# Editing a nanobody against a Herbaspirillum FxLYD domain-containing protein

Target, an FxLYD domain-containing protein from Herbaspirillum: MKKISLLAAGMLLAIAAYAQQSDKVSVRDMGVAPGPAPQARYLVGTATNVTPGDLKTVILEFNLFDAQNAQVGNASAVTQNLAAGGAWKFQALTVQPFDHAKLARITAY

Starting nanobody binder, numbered sequentially along its chain: QVKLQQSGGGLVQPGGSLRLSCAASESNLNIILMGWYRQAPGNQRELVATIQLLGITIYADSVKGRFTISRDNAKNTVYLQMNNLEPGDTAVYYCNLEVDYGSEPPVDYWGQGTQVTVSS

A model of the two together, with the target as the first chain:
């Protein structure tokens, strides 16, 4: 018999660690793209204003990790005047080698 | 089409200072990121400094403590104050502006470059 409830609780705790993301903005389709210099790549993705009103400012903050899960840096992207229901194809500049990134914080107002 | 006007640069002795400027030709741009990059002969382009819309900065390790990036949003202008210049700072410096037009990816605009030469 499977102990699905323990695994689900563990997965919920990992998801809950990101639960402080904004209820105003959803982020999807994260990836990495070439940037303005060989060592300066972009974290890319799509952020959508999921409220009925315009957002004056949206800030995405990312933590960058090496393959051993040690934090090696951070990156951020910002825009203004994101219309209600509007999508923003963001680019967060990175300046250090990294293996993976995690969205750490969304600020929207 | 947005054009960038770079100014500043030139020849300076080691330990000297220069200030670079770069202004966009159009108003009412949502400029979300401004930056300076440099390229010396035989090298790849490298990041020098960037500044976001709300003032968060990134500096290359080689320039930390010597260079300061700033922006004037009312003038759509980015500046680079370069102090304690070293021969290794000799390069062509390019400004870059990232403009957000809404649902499209941001558009990068590049200046034509300005030469900075630090004579040893």
């Amino acid at each position: 018999m499977k102990k699905i409830s323990l695994l689900a609780a563990g997965m919920l705790l990992a998801i809950a660690a990101y639960a402080q993301q904004s209820d105003k903005v959803s982020v999807r389709d994260m990836g990495v793209a070439p940037g303005p210099a060989p060592q300066a790549r972009y974290l890319v993705g799509t952020a959508t204003n999921v409220t009925p009103g315009d957002l004056k400012t949206v800030i995405l903050e990312f933590n960058l990790f090496d393959a051993q899960n040690a934090q090696v840096g951070n990156a951020s992207a910002v825009t203004q005047n994101l219309a209600a229901g509007g999508a923003w194809k963001f680019q967060a500049l990175t300046v250090q080698p990294f293996d993976h990134a995690k969205l750490a914080r969304i600020t929207a107002y | 089409q947005v054009k960038l006007q770079q100014s500043g640069g030139g020849l300076v002795q080691p330990g000297g200072s220069l200030r670079l400027s770069c202004a966009a030709s159009e108003s009412n741009l949502n400029i979300i990121l401004m930056g300076w990059y440099r390229q010396a002969p035989g090298n790849q382009r490298e990041l020098v400094a960037t500044i976001q819309l709300l003032g968060i900065t990134i500096y290359a390790d080689s320039v930390k403590g010597r260079f300061t990036i700033s922006r004037d949003n009312a003038k759509n202008t980015v500046y680079l104050q370069m102090n304690n210049l070293e021969p290794g700072d000799t390069a062509v410096y390019y400004c870059n502006l990232e403009v957000d037009y809404g649902s499209e990816p941001p558009v990068d605009y590049w200046g034509q470059g300005t030469q900075v030469t630090v004579s040893s």

All structures and changes in binding described here are computed by a model, not measured.

## 1. I32S

What does I32S do in the binder's CDR1 loop?

Prediction: It is predicted to be helpful, and this variant replaces the starting design as the reference. I32 only grazes target V78 and T79, and the smaller, polar serine grazes V78 alone. Binder D100 gains a hydrogen bond to target W88, so the benefit may be indirect.

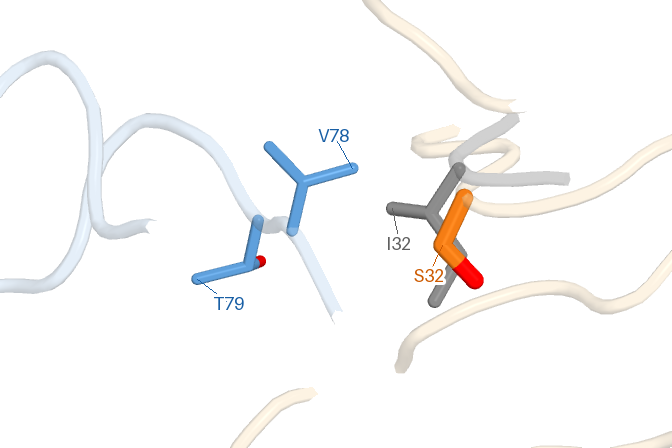
I32S beside target V78 and T79, with the old side chain gray, the new one orange and target residues blue. The close-ups each come from a single predicted structure, whose polar contacts are dashed; some don't hold up in repeat predictions, and the text doesn't count them.

## 2. Q52L and D100I

How does the binder fare with Q52L in CDR2 and D100I in CDR3?

Prediction: Predicted binding is far weaker. In the reference, Q52 hydrogen-bonds to target S76, including its backbone, and D100 to target T79 and W88. The variant cannot be placed reliably. Neither hydrocarbon side chain can form those bonds, a likely cause, though the two effects cannot be separated.

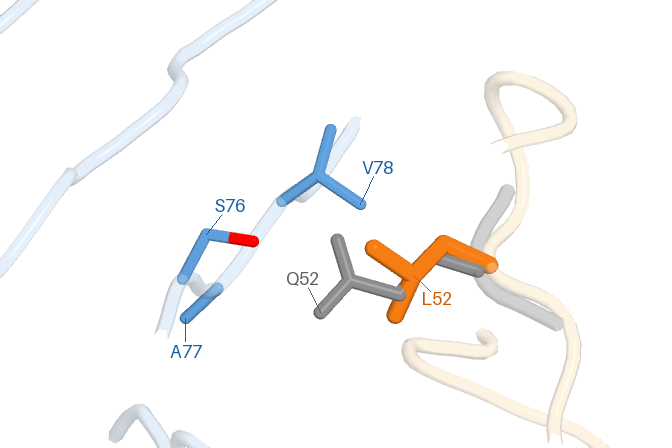
Q52L laid onto the reference pose, with target S76, A77 and V78.

## 3. Q52I and L54M

What follows from pairing Q52I with L54M in CDR2?

Prediction: The variant is expected to be a much weaker binder, and its position on the target is uncertain. Methionine might preserve L54's hydrophobic contact with target I59 and V78, but isoleucine cannot reproduce Q52's bonds to target S76. That makes Q52I the likelier, though unproven, cause.

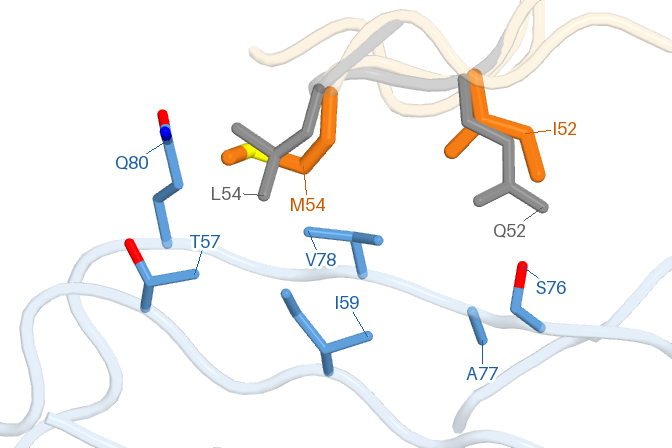
Q52I and L54M with target T57, I59, S76, V78 and Q80.

## 4. G102L

What happens when G102L adds a side chain in CDR3?

Prediction: The edit is predicted to be very harmful. G102 shares a backbone hydrogen bond with target K89, whereas L102 finds no lasting contact. The binder shifts, T50 leaves target L93, and Q52 loses its packing and backbone bond with target S76. In this sequence, the loop apparently cannot accommodate leucine in the original pose.

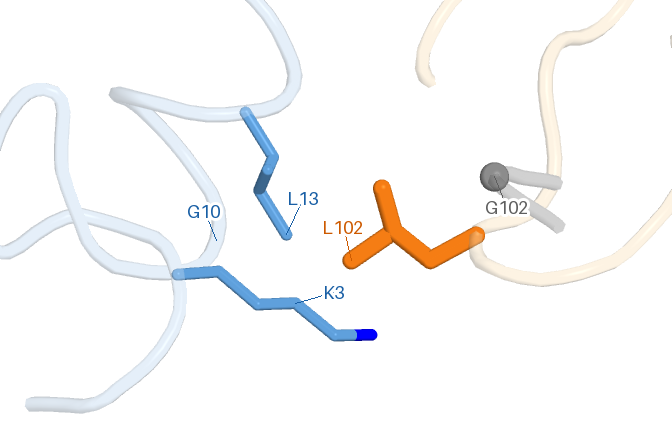
G102L with the old binder laid onto the new pose, near target K3, G10 and L13.

## 5. N96L and D108Y

How do N96L and D108Y, at opposite ends of CDR3, affect the binder?

Prediction: It comes out far behind in the prediction, with no dependable placement. N96 has no regular target partner in the reference, while D108 hydrogen-bonds to target Y42. Bulky tyrosine may disrupt that bond, or leucine may disturb the loop's base.

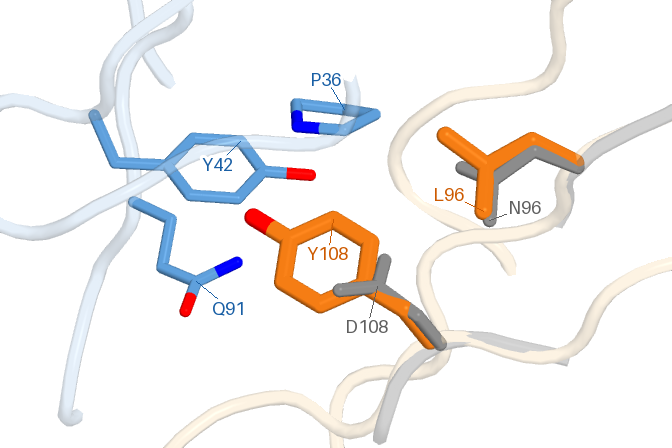
N96L and D108Y laid onto the reference pose, with target P36, Y42 and Q91.

## 6. L53T and G102L

What if L53T in CDR2 accompanies G102L?

Prediction: The variant is predicted to bind much worse, and the model settles on no clear complex. In the reference, L53 lies against target V78 and Q80, and G102 bonds to target K89. G102L alone is already damaging in this background, so the cost of the shorter, polar threonine is unknown.

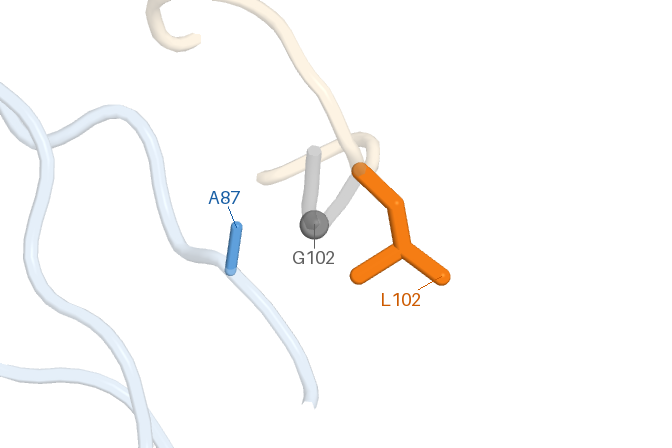
G102L laid onto the reference pose, beside target A87.

## 7. T50P and L54F

What is the effect of T50P and L54F in CDR2?

Prediction: Predicted binding is much weaker. Both positions keep their partners, with P50 adding target V95 and F54 adding target T57. However, Q52 loses a hydrogen bond to target S76, and D100 loses its bond to target W88. Extra packing seems not to repay those losses, and proline may also distort the binder's strand.

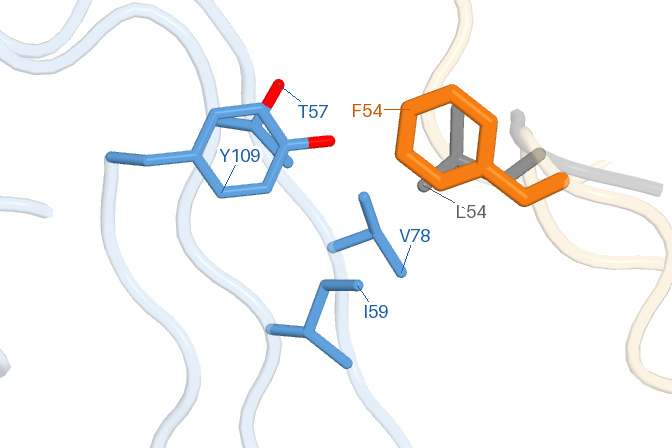
L54F with target T57, I59, V78 and Y109.

## 8. L33A, N96D and S103G

Where does L33A in CDR1, with N96D and S103G in CDR3, leave the binder?

Prediction: It falls far behind in the prediction and cannot be positioned with confidence. Alanine shortens the side chain that meets target L93, glycine may loosen the backbone that bonds to target A87, and aspartate adds charge where there was no stable target contact. Any of these could contribute.

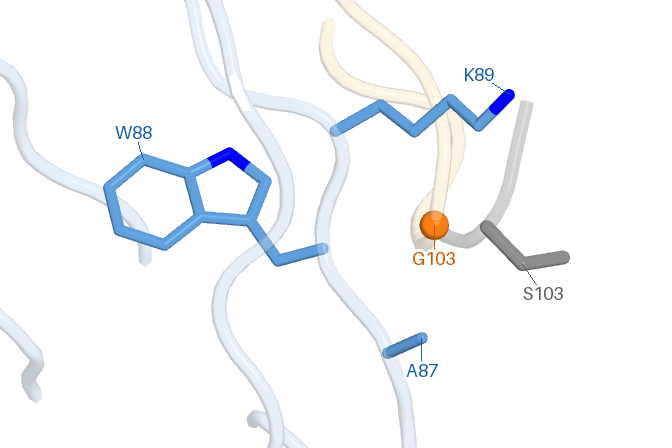
S103G laid onto the reference pose, with target A87, W88 and K89.

## 9. P106R

How does the binder respond to P106R in CDR3?

Prediction: It is predicted to bind worse. Arginine rests against target Q91 as proline does, but D108 loses its hydrogen bond to target Y42, and Q52 its packing against target S76. Proline's rigid ring may help by setting the loop's shape.

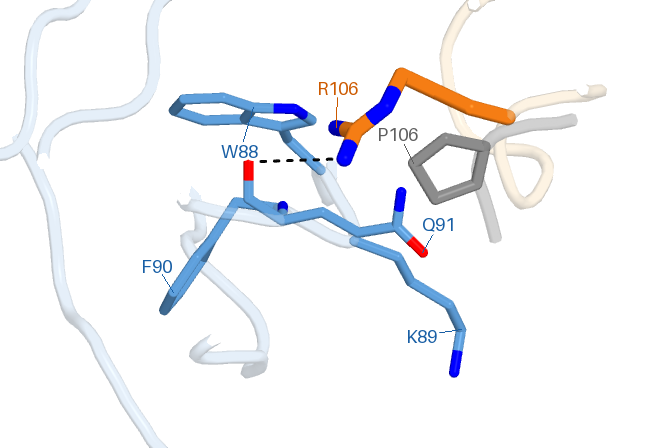
P106R with target W88, K89, F90 and Q91.

## 10. I58W, S103W and P106H

What comes of three aromatic edits, I58W in CDR2 and S103W and P106H in CDR3?

Prediction: Together they are predicted to be very harmful. The original residues meet target V95, A87 and Q91, respectively. Large rings might crowd these sites, but the modelled complex is too uncertain to show it.

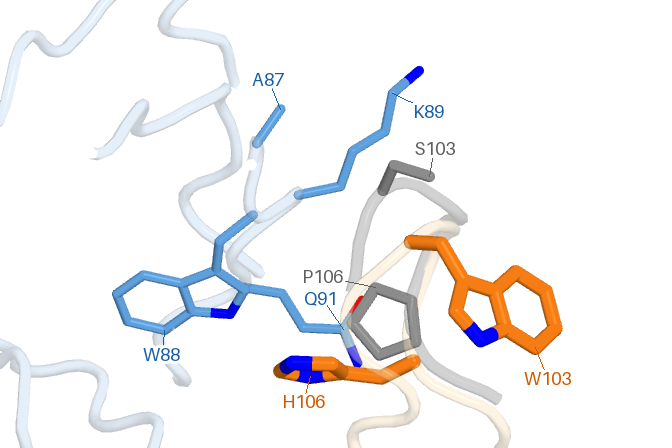
S103W and P106H with target A87, W88, K89 and Q91.

## 11. N30F

What does N30F change in CDR1?

Prediction: The variant is expected to be a far weaker binder, without a trustworthy placement. N30 hydrogen-bonds to target T79 and the backbone of target Q80. Phenylalanine's ring can do neither, which suggests that this spot suits a small polar side chain.

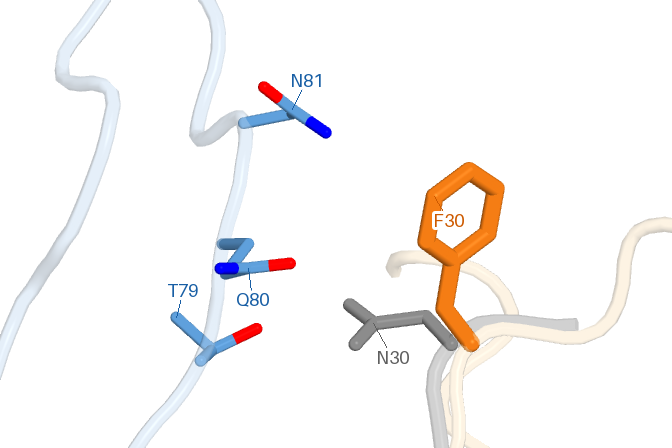
N30F laid onto the reference pose, with target T79, Q80 and N81.

## 12. I58M and P106Q

How do the flexible side chains of I58M and P106Q fare?

Prediction: The pair comes out far behind in the prediction. M58 keeps the contact with target V95, but Q106 only brushes target W88, K89 and Q91, and D100 loses its bond to target W88. Losing proline's fit against target Q91 is a plausible cause, though methionine may contribute.

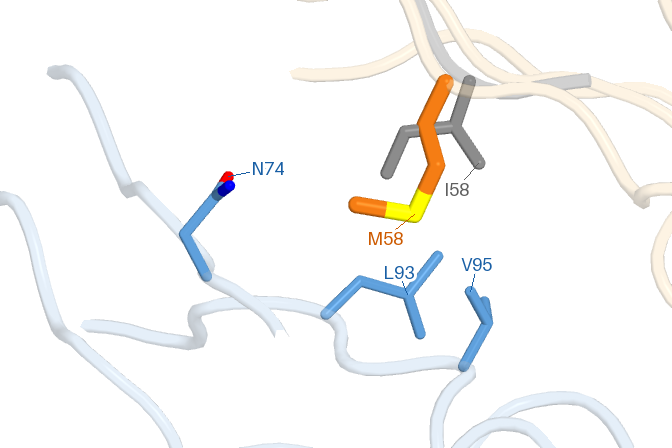
I58M with target N74, L93 and V95.

## 13. L54D, D100G and P106Y

What results from combining L54D, D100G and P106Y?

Prediction: Predicted binding is far weaker, and no reliable arrangement emerges. Aspartate brings charge to hydrophobic target I59 and V78, glycine removes the side chain that bonds to target T79 and W88, and tyrosine replaces the proline against target Q91. All three are plausible liabilities.

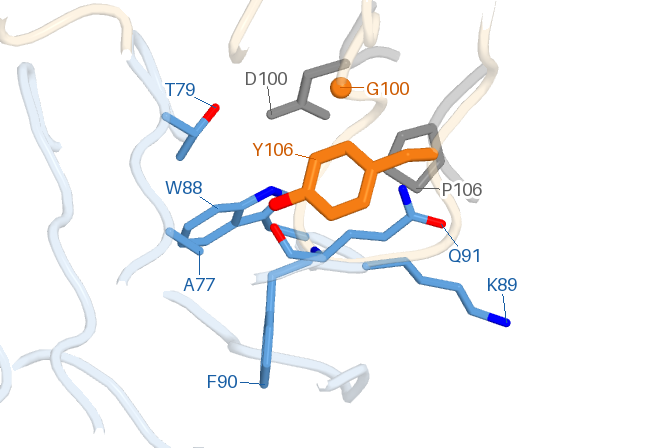
D100G and P106Y laid onto the reference pose, with target T79, W88, K89 and Q91.

## 14. P106Y

What does P106Y do alone?

Prediction: It is predicted to be harmful. Tyrosine keeps the contact with target Q91 and gains a hydrogen bond to target W88, but D100 loses its own bond to that residue. Packing also lapses between Q52 and target S76, and between P105 and target K89. As with arginine, replacing proline seems to unsettle other contacts.

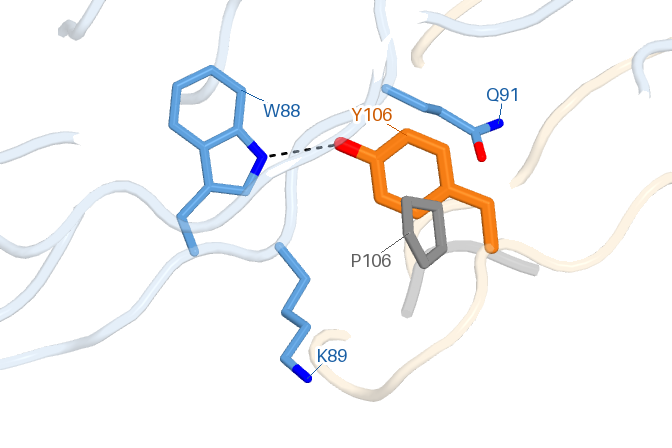
P106Y with target W88, K89 and Q91.

## 15. E98Q, G102L and D108Q

How does CDR3 behave with E98Q, G102L and D108Q together?

Prediction: The variant is predicted to bind better and becomes the reference. L102 keeps the backbone bond to target K89 and nestles against target T79 and W88. Q98 loses glutamate's bond to target Q91, while Q108 bonds to that residue as well as target Y42. Since G102L alone does badly, one or both acid-to-amide edits apparently let the loop accept leucine.

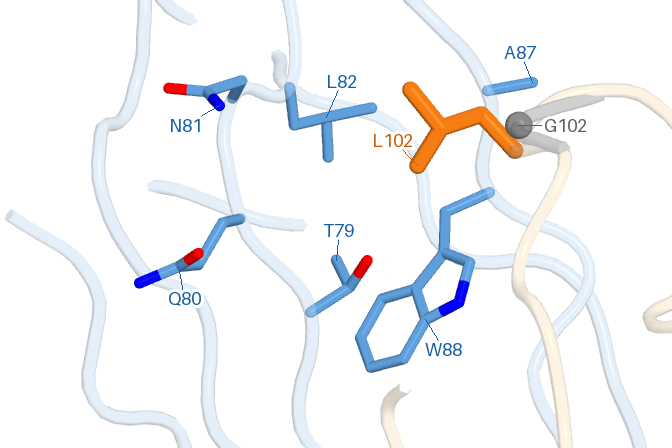
G102L with target T79, Q80, N81, L82, A87 and W88.

## 16. T50N, L54Y and D100N

What do T50N, L54Y and D100N do to this reference?

Prediction: They are predicted to be harmless, with about the same binding, and are not carried forward. N50 still meets target L93. Y54 retains target I59 and V78 and adds a hydrogen bond to target T57, while N100 preserves the bonds to target T79 and W88. The main chemistry survives, and the gains may be offset by L33 losing target L93.

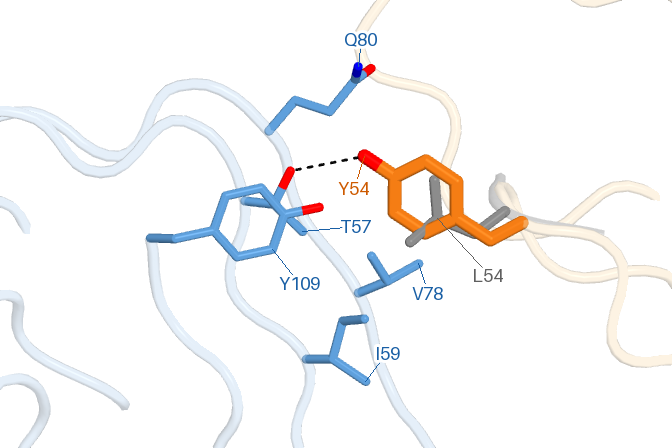
L54Y with target T57, I59, V78, Q80 and Y109.

## 17. S32D, L33G and L53V

What happens with S32D and L33G in CDR1 and L53V in CDR2?

Prediction: A much weaker binder is expected. D32, like serine, only skims target V78. G33 loses target L93, V53 keeps target V78 but loses Q80, and binder Q52 no longer hydrogen-bonds to target S76. Trimming both leucines may remove support for those bonds, although the added charge could also matter.

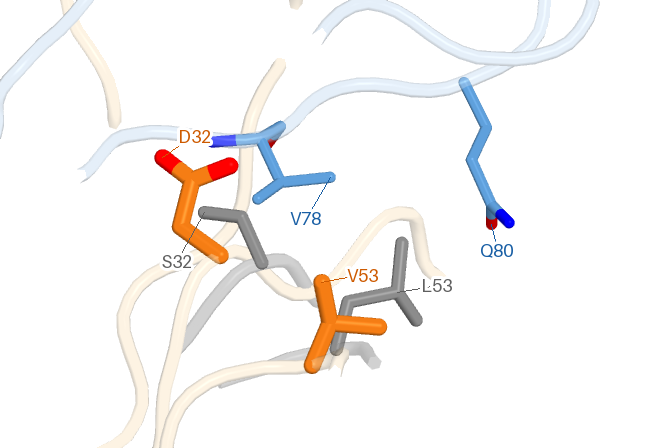
S32D and L53V with target V78 and Q80.

## 18. I58T and L102V

How do the smaller side chains of I58T and L102V perform?

Prediction: The variant is predicted to bind far worse. T58 still touches target V95. V102 merely grazes target A87, losing leucine's packing against target T79 and W88 and the backbone bond to target K89. Valine's branching near the backbone may suit this loop poorly, but its effect is not isolated.

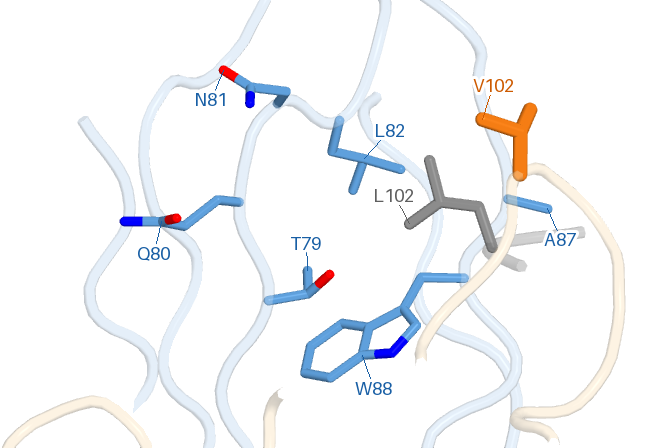
L102V with target T79, Q80, N81, L82, A87 and W88.

## 19. P105T and Q108D

What follows from P105T in CDR3 together with the reversal Q108D?

Prediction: The variant comes out ahead in the prediction, and both edits are kept. T105 touches target K89 more lightly than proline does. D108 gives up the bond to target Q91 but both bonds to and lies against target Y42, which also gains a bond from Q98. S103 gains packing against target A87, and P106 against target K89. These gains apparently outweigh the loss of L102's packing and of N30's bond to target T79.

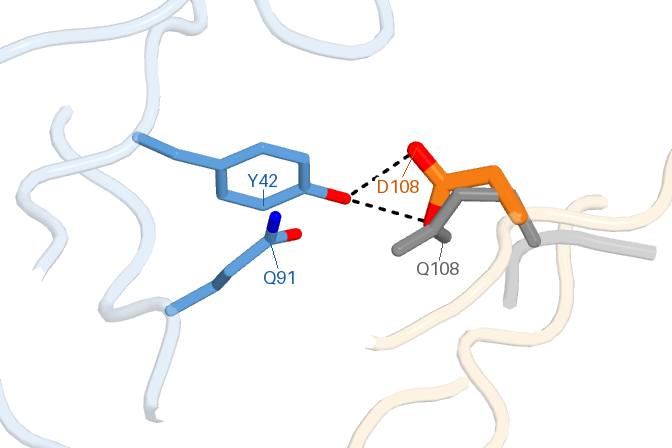
Q108D with target Y42 and Q91.

## What this target wants from a binder

Variant 19 is the best design overall, with predicted binding far stronger than at the start and a confidently modelled interface. It carries I32S, E98Q, G102L and P105T.

Final sequence: QVKLQQSGGGLVQPGGSLRLSCAASESNLNISLMGWYRQAPGNQRELVATIQLLGITIYADSVKGRFTISRDNAKNTVYLQMNNLEPGDTAVYYCNLQVDYLSETPVDYWGQGTQVTVSS

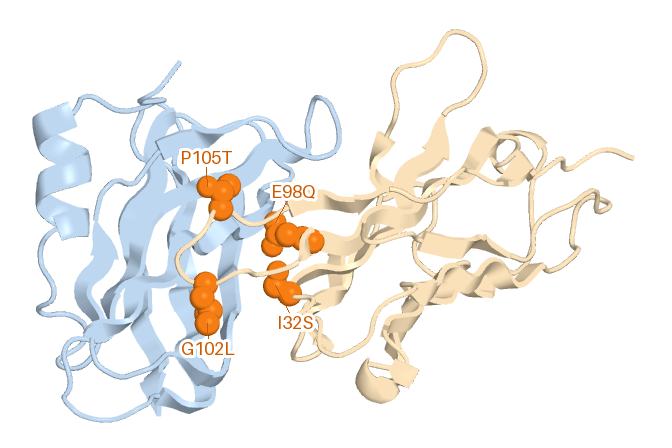
The final complex, with the target pale blue, the binder pale orange and side chains that differ from the start as orange spheres.

The predictions favor polar partners along the target's strands: binder Q52 for target S76, D100 for target T79 and W88, Q98 for target Y42 and Q91, and D108 for target Y42. Asparagine also appears acceptable at binder position 100.

They also favor hydrophobic packing around those bonds, with L33 against target L93, L53 against target Q80, L54 against target I59 and V78, and I58 against target V95. Tyrosine at binder position 54 is tolerated in one combination. Framework residues Y37, Q44, R45 and W110 meet the target's P36 to P38 loop, but no variant tests them.

In CDR3, the predictions favor keeping P106 and a shape that lets the backbone at positions 102 and 103 bond to target K89 and A87. L102 depends on its surroundings and does well only in designs that also carry Q98.

The edits to avoid, on these predictions, are those that replace P106, put hydrophobic side chains at N30, Q52 or D100, or shorten the packing leucines, though much of that evidence comes from combined edits. Added contacts alone do not ensure stronger predicted binding, especially when existing hydrogen bonds are lost.